# Minibinder variants against a Marinobacter Inovirus Gp2 family protein

The target is an Inovirus Gp2 family protein from Marinobacter.

Target sequence: MEPLTMTNPYNMPLTTEGMFKSMPLLPKHGPYIESYLERIEGTINQAAINHPHSIAIRIDLRLPCWYDWRNEAGRPLFNRFIDSLKAKIKAYGKSLSRQGKRFHPTKVGFIWCREFTNPNYPHYHCILFFNKQTFRGLGELGIGSTGLYGMISGAWCSALNCGQIEGDGLIHIPQNCLYHLRQGEPYDDLFKRASYLAKQSSKVWGLASHNFGTSRR

Starting binder sequence: NKLEELKEIKIRVQNIMPGVVPIFRVLIPNADGVTAEELTKLFLYIARRRNHLLNIIDSLKDKEEEKEDQ

This is the structural model for those sequences.
């Protein structure tokens, strides 16, 4: 097994420019991996195609201290999280229908990266995209939430195979986490926020698993 | 500076659970059923409060990063 490294061994092109295709980048976090910026742009464009009006939510996901992140057997953790989240949204829609309420279908878009504060503590930064007709925001935060936050928290716990009490506090909601995305309108602020996920710093290389991913649809 | 201090404090808080786990691995098996249940709840409480402290630290780091990004 190759040793882990914080240096990009694949010579992926980097940019130190303050702009990407006329959109500002965060000024203090470069260099950025150019192909990651291209994928971020593509995912935001796809989210704008999927719904006339979307929300984008910036969140951080932590692991419990007992979770063996070095064990790469099975499906990747973030894929399990997304699959569980989609299942919980589907169940929510069925629950609304049983109550005689309108459910507006949504696609679940995502951008994620895995980074390390130090070699022992990986964490995930992500942006999730939803139809604004389905979810106007996260709703109530914390244990007992029945809104979107509750579905996200439940999905993360399910992917980790842990209970909601054990998983309490594993999700960090950054300040100003909610963005609106309208079909056909510029998204410079959202792209600038998302560029953080493309920074080379704090990424680890040499694992079988990827350190970055995006939805394609 | 403040951002580097917050990064260092975050690592210290992350390291709380490695220090706590061995204590509970001794205490719980040596306790009766009622006390073992209480110790298990206490362990989970410590883990949860540590998670929330990490959230506070990250919020403070976010504020410092916003200053640097302006």
């Amino acid at each position: 097994m190759e040793p882990l490294t914080m240096t990009n061994p694949y010579n992926m092109p980097l940019t130190t420019e303050g702009m990407f295709k006329s959109m500002p980048l965060l000024p203090k976090h470069g260099p950025y991996i150019e192909s990651y910026l291209e994928r971020i742009e593509g995912t935001i464009n796809q989210a704008a195609i999927n719904h006339p009006h979307s929300i984008a939510i910036r969140i951080d996901l932590r692991l419990p201290c007992w979770y063996d992140w070095r064990n790469e057997a099975g499906r990747p953790l973030f894929n399990r999280f997304i699959d569980s989240l989609k299942a919980k949204i589907k169940a929510y829609g069925k629950s609304l229908s049983r109550q005689g309420k309108r459910f507006h279908p949504t696609k679940v878009g995502f951008i994620w990266c895995r980074e390390f504060t130090n070699p022992n503590y990986p964490h995930y930064h992500c942006i999730l995209f939803f139809n604004k007709q389905t979810f106007r925001g996260l709703g109530e935060l914390g244990i007992g939430s029945t809104g979107l936050y509750g579905m996200i928290s439940g999905a993360w716990c399910s992917a980790l195979n842990c209970g909601q009490i054990e998983g309490d506090g594993l999700i960090h909601i950054p300040q100003n986490c909610l963005y609106h995305l309208r079909q056909g309108e510029p998204y410079d602020d959202l792209f600038k926020r998302a560029s953080y996920l493309a920074k080379q710093s704090s990424k680890v290389w040499g694992l079988a698993s990827h350190n970055f991913g995006t939805s394609r649809r | 500076n403040k951002l580097e201090e917050l990064k260092e404090i975050k690592i210290r808080v992350q390291n709380i659970m490695p220090g706590v786990v061995p204590i509970f691995r001794v205490l719980i098996p040596n306790a009766d059923g009622v006390t073992a249940e209480e110790l298990t709840k206490l362990f989970l409480y410590i883990a949860r409060r540590r998670n929330h402290l990490l959230n506070i630290i990250d919020s403070l780091k976010d504020k410092e990063e916003e200053k640097e990004d302006q």

All structures and binding outcomes here are computed predictions, and none has been measured.

## 1. Arg50Tyr

Arg50, on helix 2 of the binder, only grazes the target's Cys65 and Tyr121. Grafting Arg50Tyr onto the starting design greatly improves its predicted grip on the target, and this variant becomes the parent.

Tyr50 itself makes only light contact with Cys65, which does not explain so large a gain. Elsewhere, binder Ile11 now rests against target Thr117, and binder Glu65 hydrogen-bonds to target Tyr196. The benefit may therefore be indirect, through a better seating of both helices.

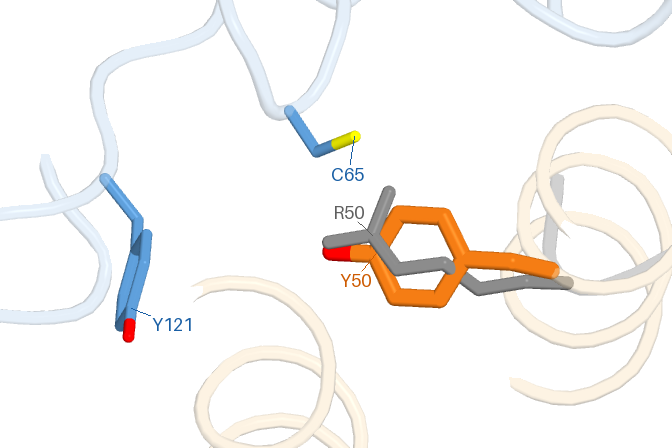
Arg50Tyr is shown with the old side chain in gray, the new one in orange, and target Cys65 and Tyr121 in blue. In every panel, a dashed line is a polar contact in that particular model; the text follows the consensus of the predictions, so the two can differ.

## 2. Asn15Leu

Binder Asn15, on helix 1, lies against target Tyr121 and hydrogen-bonds to it. For the Asn15Leu variant, the interface is predicted to bind far worse, so the parent keeps Asn15.

Leu15 finds no stable contact. Binder Gln14 also loses its hold on Tyr121, and binder Ile11 leaves target Thr117, although the backbone of binder Leu54 gains a hydrogen bond to target Arg62. Leucine is close to asparagine in size, but its side chain cannot hydrogen-bond, which suggests that this polar contact helps anchor helix 1.

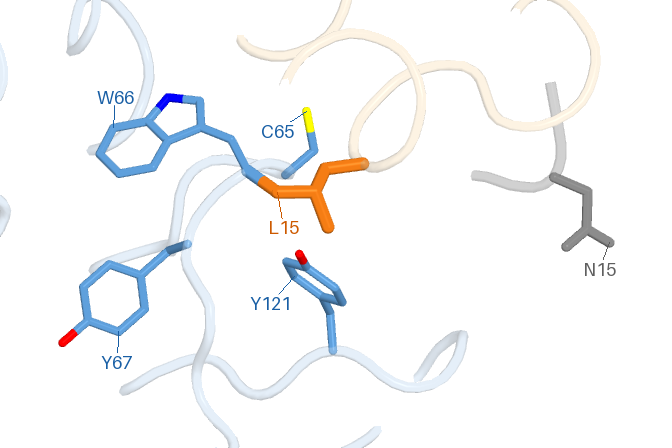
Asn15Leu is shown with the old binder laid onto the new pose, near target Cys65, Trp66, Tyr67 and Tyr121.

## 3. Pro18Lys

Pro18, in the binder's helix 1, just brushes target Tyr121. Pro18Lys is predicted to make the binder tighter than the parent, and it is carried forward with Arg50Tyr.

Lys18 settles against Tyr121, and the backbone of binder Asn15 gains a hydrogen bond to the same residue. Binder Asn51 adds one to the backbone of target Glu166. Proline lacks the amide hydrogen that a regular helix uses, so the gain may owe more to removing proline than to adding lysine.

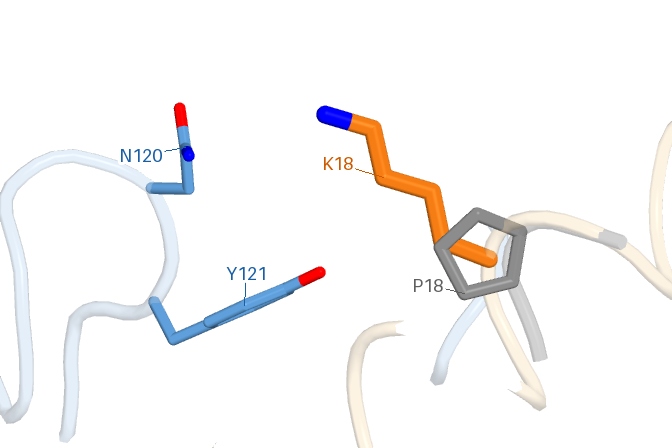
Pro18Lys is shown beside target Asn120 and Tyr121.

## 4. Asp62Tyr

Binder Asp62, on helix 2, hydrogen-bonds to target His172 and sits near another negative charge, target Asp60. The prediction flags Asp62Tyr as a possible no-op for affinity, and the parent stands.

Tyr62 hydrogen-bonds to the target's Arg58, Asp60 and His125, and lies against its Asp60, His172, Pro174 and Tyr196. However, binder Asp58 now sits near Asp60, and binder Asn51 loses its bond to target Glu166. The repulsion may simply have moved, with gains and losses cancelling.

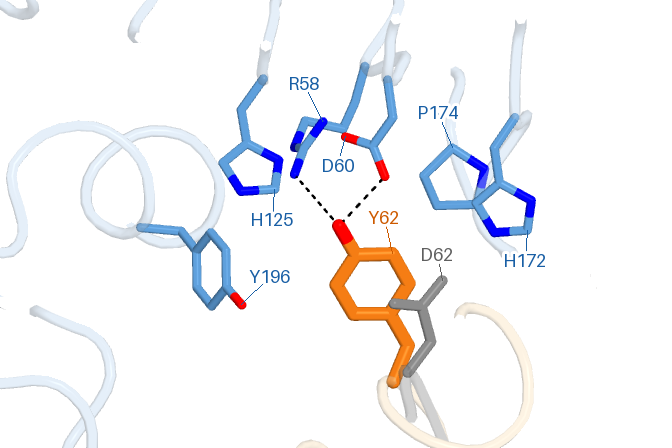
Asp62Tyr is shown among target Arg58, Asp60, His125, His172, Pro174 and Tyr196.

## 5. Asn51Phe

Binder Asn51, on helix 2, hydrogen-bonds to the backbone of target Glu166 and Asp168 and rests on the adjoining Gly169 and Leu170. Its own backbone bonds to target Arg62. Grafting Asn51Phe onto the parent sharply loosens its modelled grip, and the mutation is dropped.

Phe51 touches target Pro64, Gly169 and Leu170 but makes none of those hydrogen bonds. On helix 1, Asn15 loses its bonds to target Tyr121, and Ile11 comes away from target Thr117. The target's exposed backbone probably needs a compact polar partner, and a bulky ring may also displace the neighbouring helix.

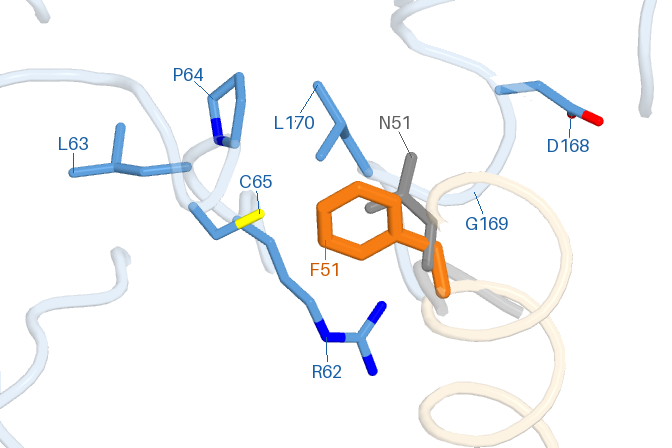
Asn51Phe is shown with target Arg62 to Cys65 and Asp168 to Leu170.

## 6. Arg49Lys

Arg49, on the binder's helix 2, has no lasting contact with the target. For the Arg49Lys variant, the computed interface binds about as well as before, and Arg49 stays.

Lys49 does not engage the target either. Exchanging one positive side chain for another away from the interface presumably changes little.

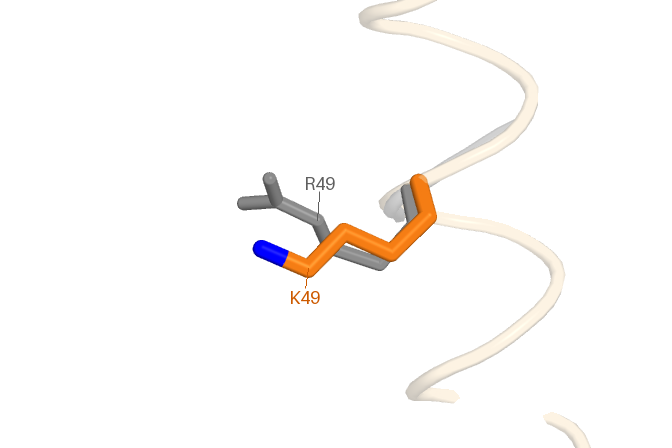
Arg49Lys is shown with no target residue close enough to draw.

## 7. Ile11Val

Binder Ile11, on helix 1, leans on target Thr117. Ile11Val is expected to make the binder neither tighter nor looser, and it is not kept.

Val11 retains the Thr117 contact and also touches target Asn118. Valine is a branched hydrophobic residue just one carbon smaller, and it appears to do the same job.

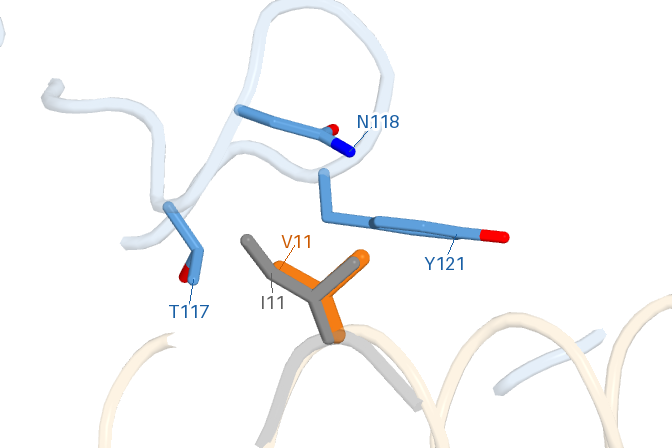
Ile11Val is shown near target Thr117, Asn118 and Tyr121.

## 8. Asn55Tyr

Binder Asn55, on helix 2, hydrogen-bonds to target Arg62 and the backbone of target Gly169, and touches target His172. The computed call on Asn55Tyr is little or no change in affinity, so the parent remains.

Tyr55 gives up both bonds, but it lies along target Ile171 and His172 and bonds to the backbone of target Ile173. These contacts farther along the same loop plausibly make up for the loss.

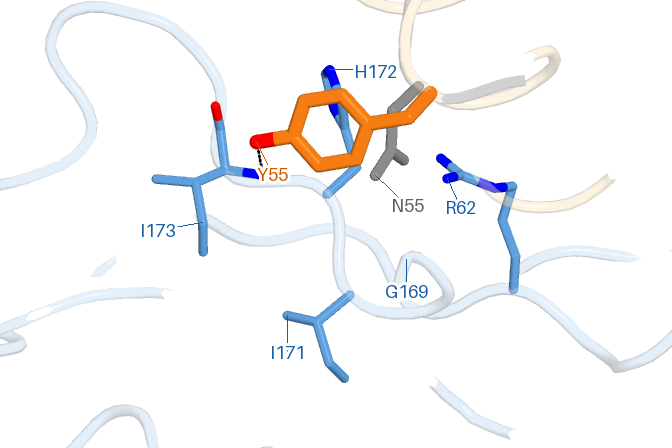
Asn55Tyr is shown with target Arg62, Gly169, Ile171, His172 and Ile173.

## 9. Glu37Ala

Binder Glu37, on helix 2, makes no stable target contact. Grafting Glu37Ala onto the parent leaves its predicted grip essentially unchanged, and the mutation is set aside.

Ala37 is also clear of the target, so the negative charge here seems to contribute little to the interface.

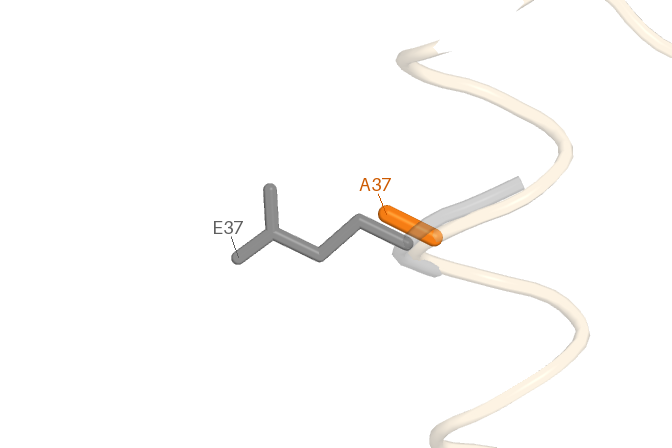
Glu37Ala is shown with no target residue in drawing range.

## 10. Gly19Ile

Gly19, in the binder's helix 1, has no regular partner on the target. For the Gly19Ile variant, the modelled interface binds no differently, and the parent keeps glycine.

Ile19 finds no partner either, but its neighbours rearrange. Binder Gln14 and Asn15 lose their hydrogen bonds to target Tyr121 and form new ones to target Asn118. One set of polar contacts may be standing in for the other.

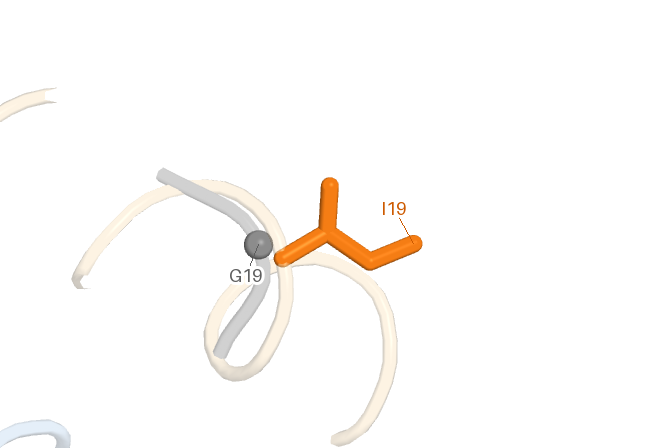
Gly19Ile is shown without target residues, as none is close enough.

## 11. Lys18Ala

Binder Lys18 rests against target Tyr121. Lys18Ala is predicted to leave the binder about as tight as the parent, which retains lysine.

Ala18 only skims Tyr121, and the backbones of binder Gln14 and Asn15 lose their bonds to it. That this costs so little supports the idea that the earlier gain at position 18 comes mainly from removing proline.

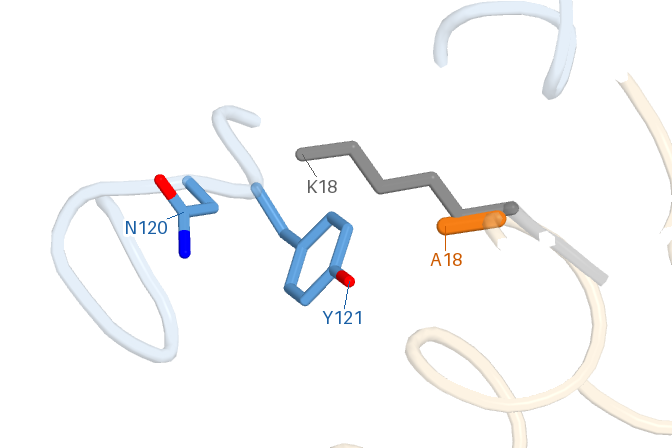
Lys18Ala is shown beside target Asn120 and Tyr121.

## 12. Ile11Ser

The parent's Ile11 sits against target Thr117. Ile11Ser is flagged as roughly neutral for predicted affinity and is not carried forward.

Ser11 trades that contact for a hydrogen bond to target Asn118. Both target side chains are polar, which may be why a small hydroxyl group serves as well as a hydrophobic side chain.

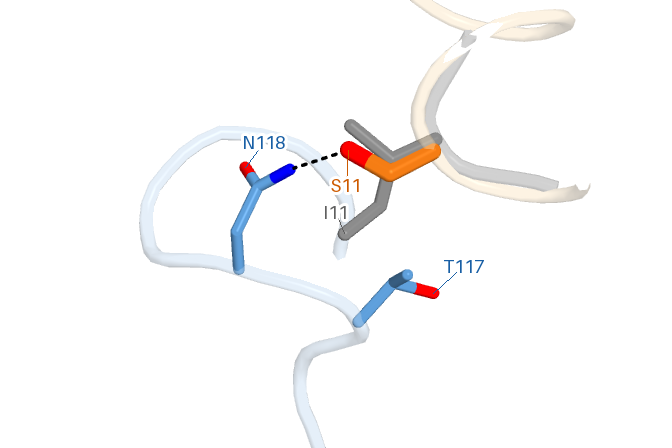
Ile11Ser is shown near target Thr117 and Asn118.

## 13. Glu68Trp

Binder Glu68, near the end of helix 2, touches target Lys28. Placing Glu68Trp on the parent leaves its computed grip much as it is, and Glu68 stays.

Trp68 contacts both Lys28 and the adjacent His29. This polar loop lies at the edge of the site, where a large ring probably stays too exposed to add much.

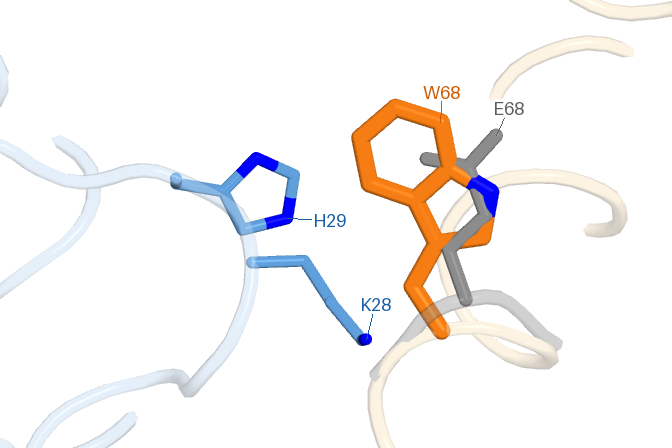
Glu68Trp is shown with target Lys28 and His29.

## 14. Ile11Asn

This mutation again replaces binder Ile11, the partner of target Thr117. For the Ile11Asn variant, the interface is expected to bind about the same, so the parent is unchanged.

Asn11 hydrogen-bonds to target Asn118, while the backbone of binder Asn15 loses its bond to target Tyr121. Together with valine and serine, this suggests that position 11 accepts either hydrophobic contact or a hydrogen bond.

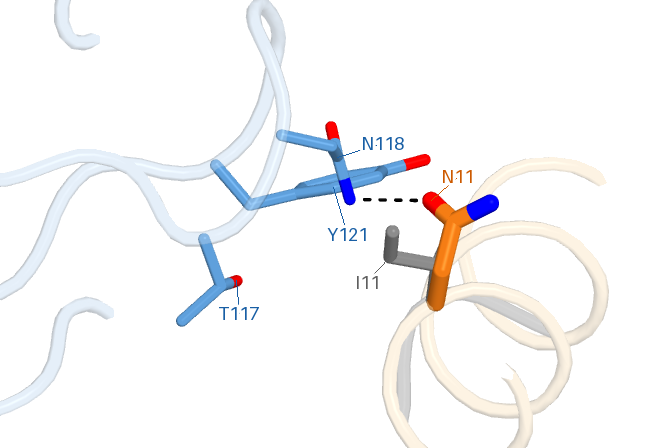
Ile11Asn is shown near target Thr117, Asn118 and Tyr121.

## 15. Leu44Lys

Binder Leu44, on helix 2, lies against target Glu166. Leu44Lys makes the modelled binder neither tighter nor looser than the parent, and it is not adopted.

Lys44 keeps the contact without forming a salt bridge, and binder Asn55 gains a hydrogen bond to the backbone of target Ile171. The hydrocarbon stem of lysine may simply substitute for leucine, with little help from the charge.

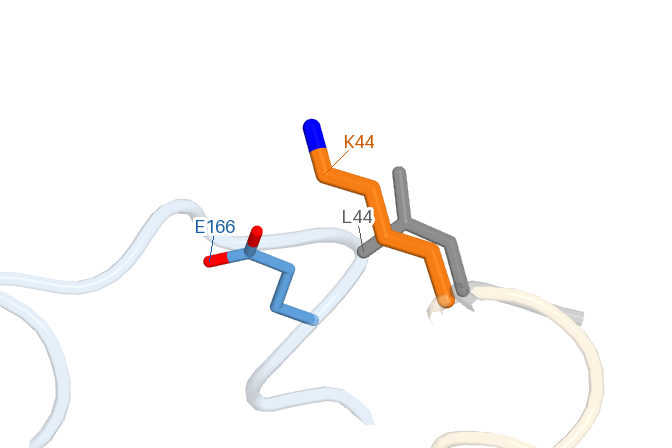
Leu44Lys is shown beside target Glu166.

## 16. Glu65Met

Binder Glu65, on helix 2, touches target His29 and Tyr196 and hydrogen-bonds to the latter. The prediction flags Glu65Met as having little effect on affinity, and the parent keeps glutamate.

Met65 touches both residues without the hydrogen bond. Either that bond is worth little, or the more hydrophobic side chain compensates against the two rings.

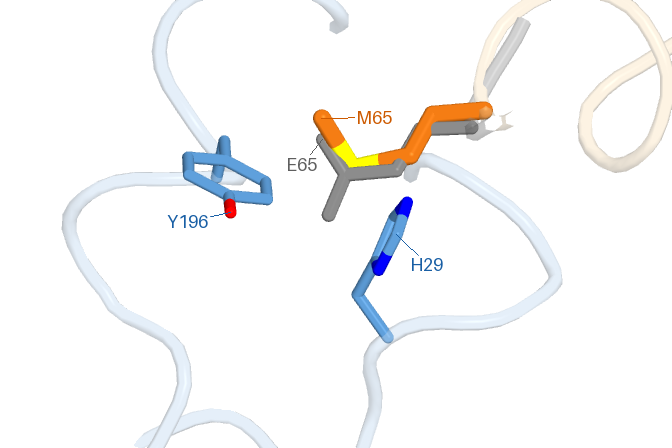
Glu65Met is shown with target His29 and Tyr196.

## 17. Lys18Met

In the parent, Lys18 lies along target Tyr121. Grafting on Lys18Met leaves the predicted grip about the same, and lysine is retained.

Met18 contacts target Asn120 as well as Tyr121. Binder Asn15 loses its backbone bond to Tyr121, and binder Asn51 loses its bond to target Glu166. Lysine, alanine and methionine all suit a helix and fare alike, so backbone geometry probably matters most here.

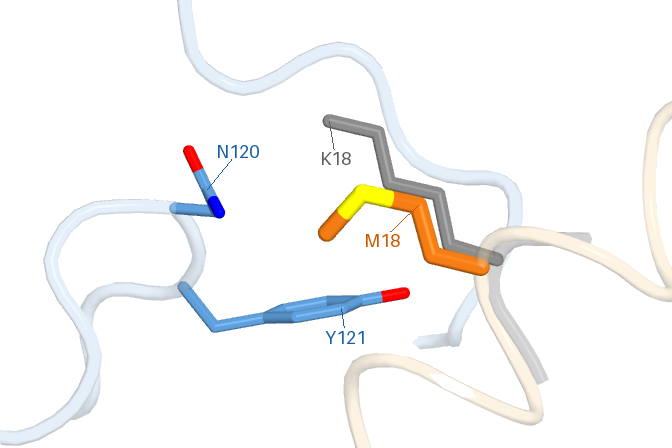
Lys18Met is shown beside target Asn120 and Tyr121.

## Best design

The best design is Arg50Tyr+Pro18Lys. It is predicted to bind far better than the starting design, and its interface is modelled with confidence.

Final sequence: NKLEELKEIKIRVQNIMKGVVPIFRVLIPNADGVTAEELTKLFLYIARRYNHLLNIIDSLKDKEEEKEDQ

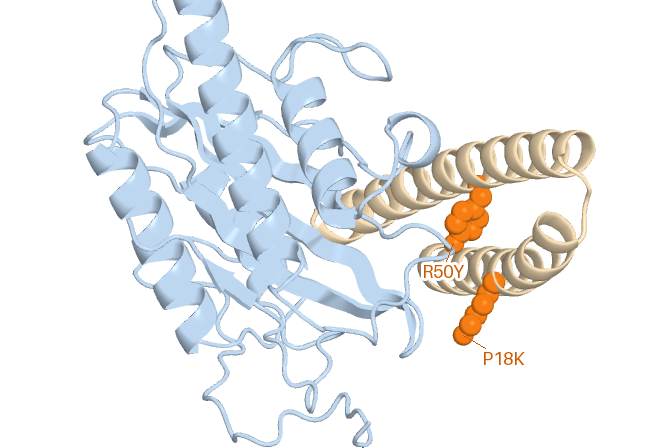
The final complex is shown with the target in pale blue, the binder in pale orange, and the Arg50Tyr+Pro18Lys side chains as orange spheres.

## What this target wants from a binder

The predictions favor compact hydrogen-bonding side chains at two binder positions: Asn15 against target Tyr121, and Asn51 against the backbone of target Glu166 and Asp168. They also strongly favor tyrosine over arginine at binder position 50, near target Cys65, although its direct contacts do not explain why. At position 18 they favor a helix-friendly residue such as lysine, alanine or methionine.

Two salt bridges flank Asn51 in the model, from binder Arg48 to target Asp168 and from binder Asp58 to target Arg62. Binder Met17, Val21 and Phe43 cover the patch formed by target Cys65 and Trp66. None of these binder residues is varied, so their importance is untested.

Binder positions 11, 44, 55, 62, 65 and 68 touch the target but tolerate the replacements tried, as do the non-contacting positions 19, 37 and 49. Aromatic rings at 55, 62 or 68 make new contacts without improving predicted binding. The choices to avoid, according to the predictions, are proline at 18, arginine at 50, and hydrophobic replacements that remove the anchoring hydrogen bonds, such as leucine at 15 or phenylalanine at 51.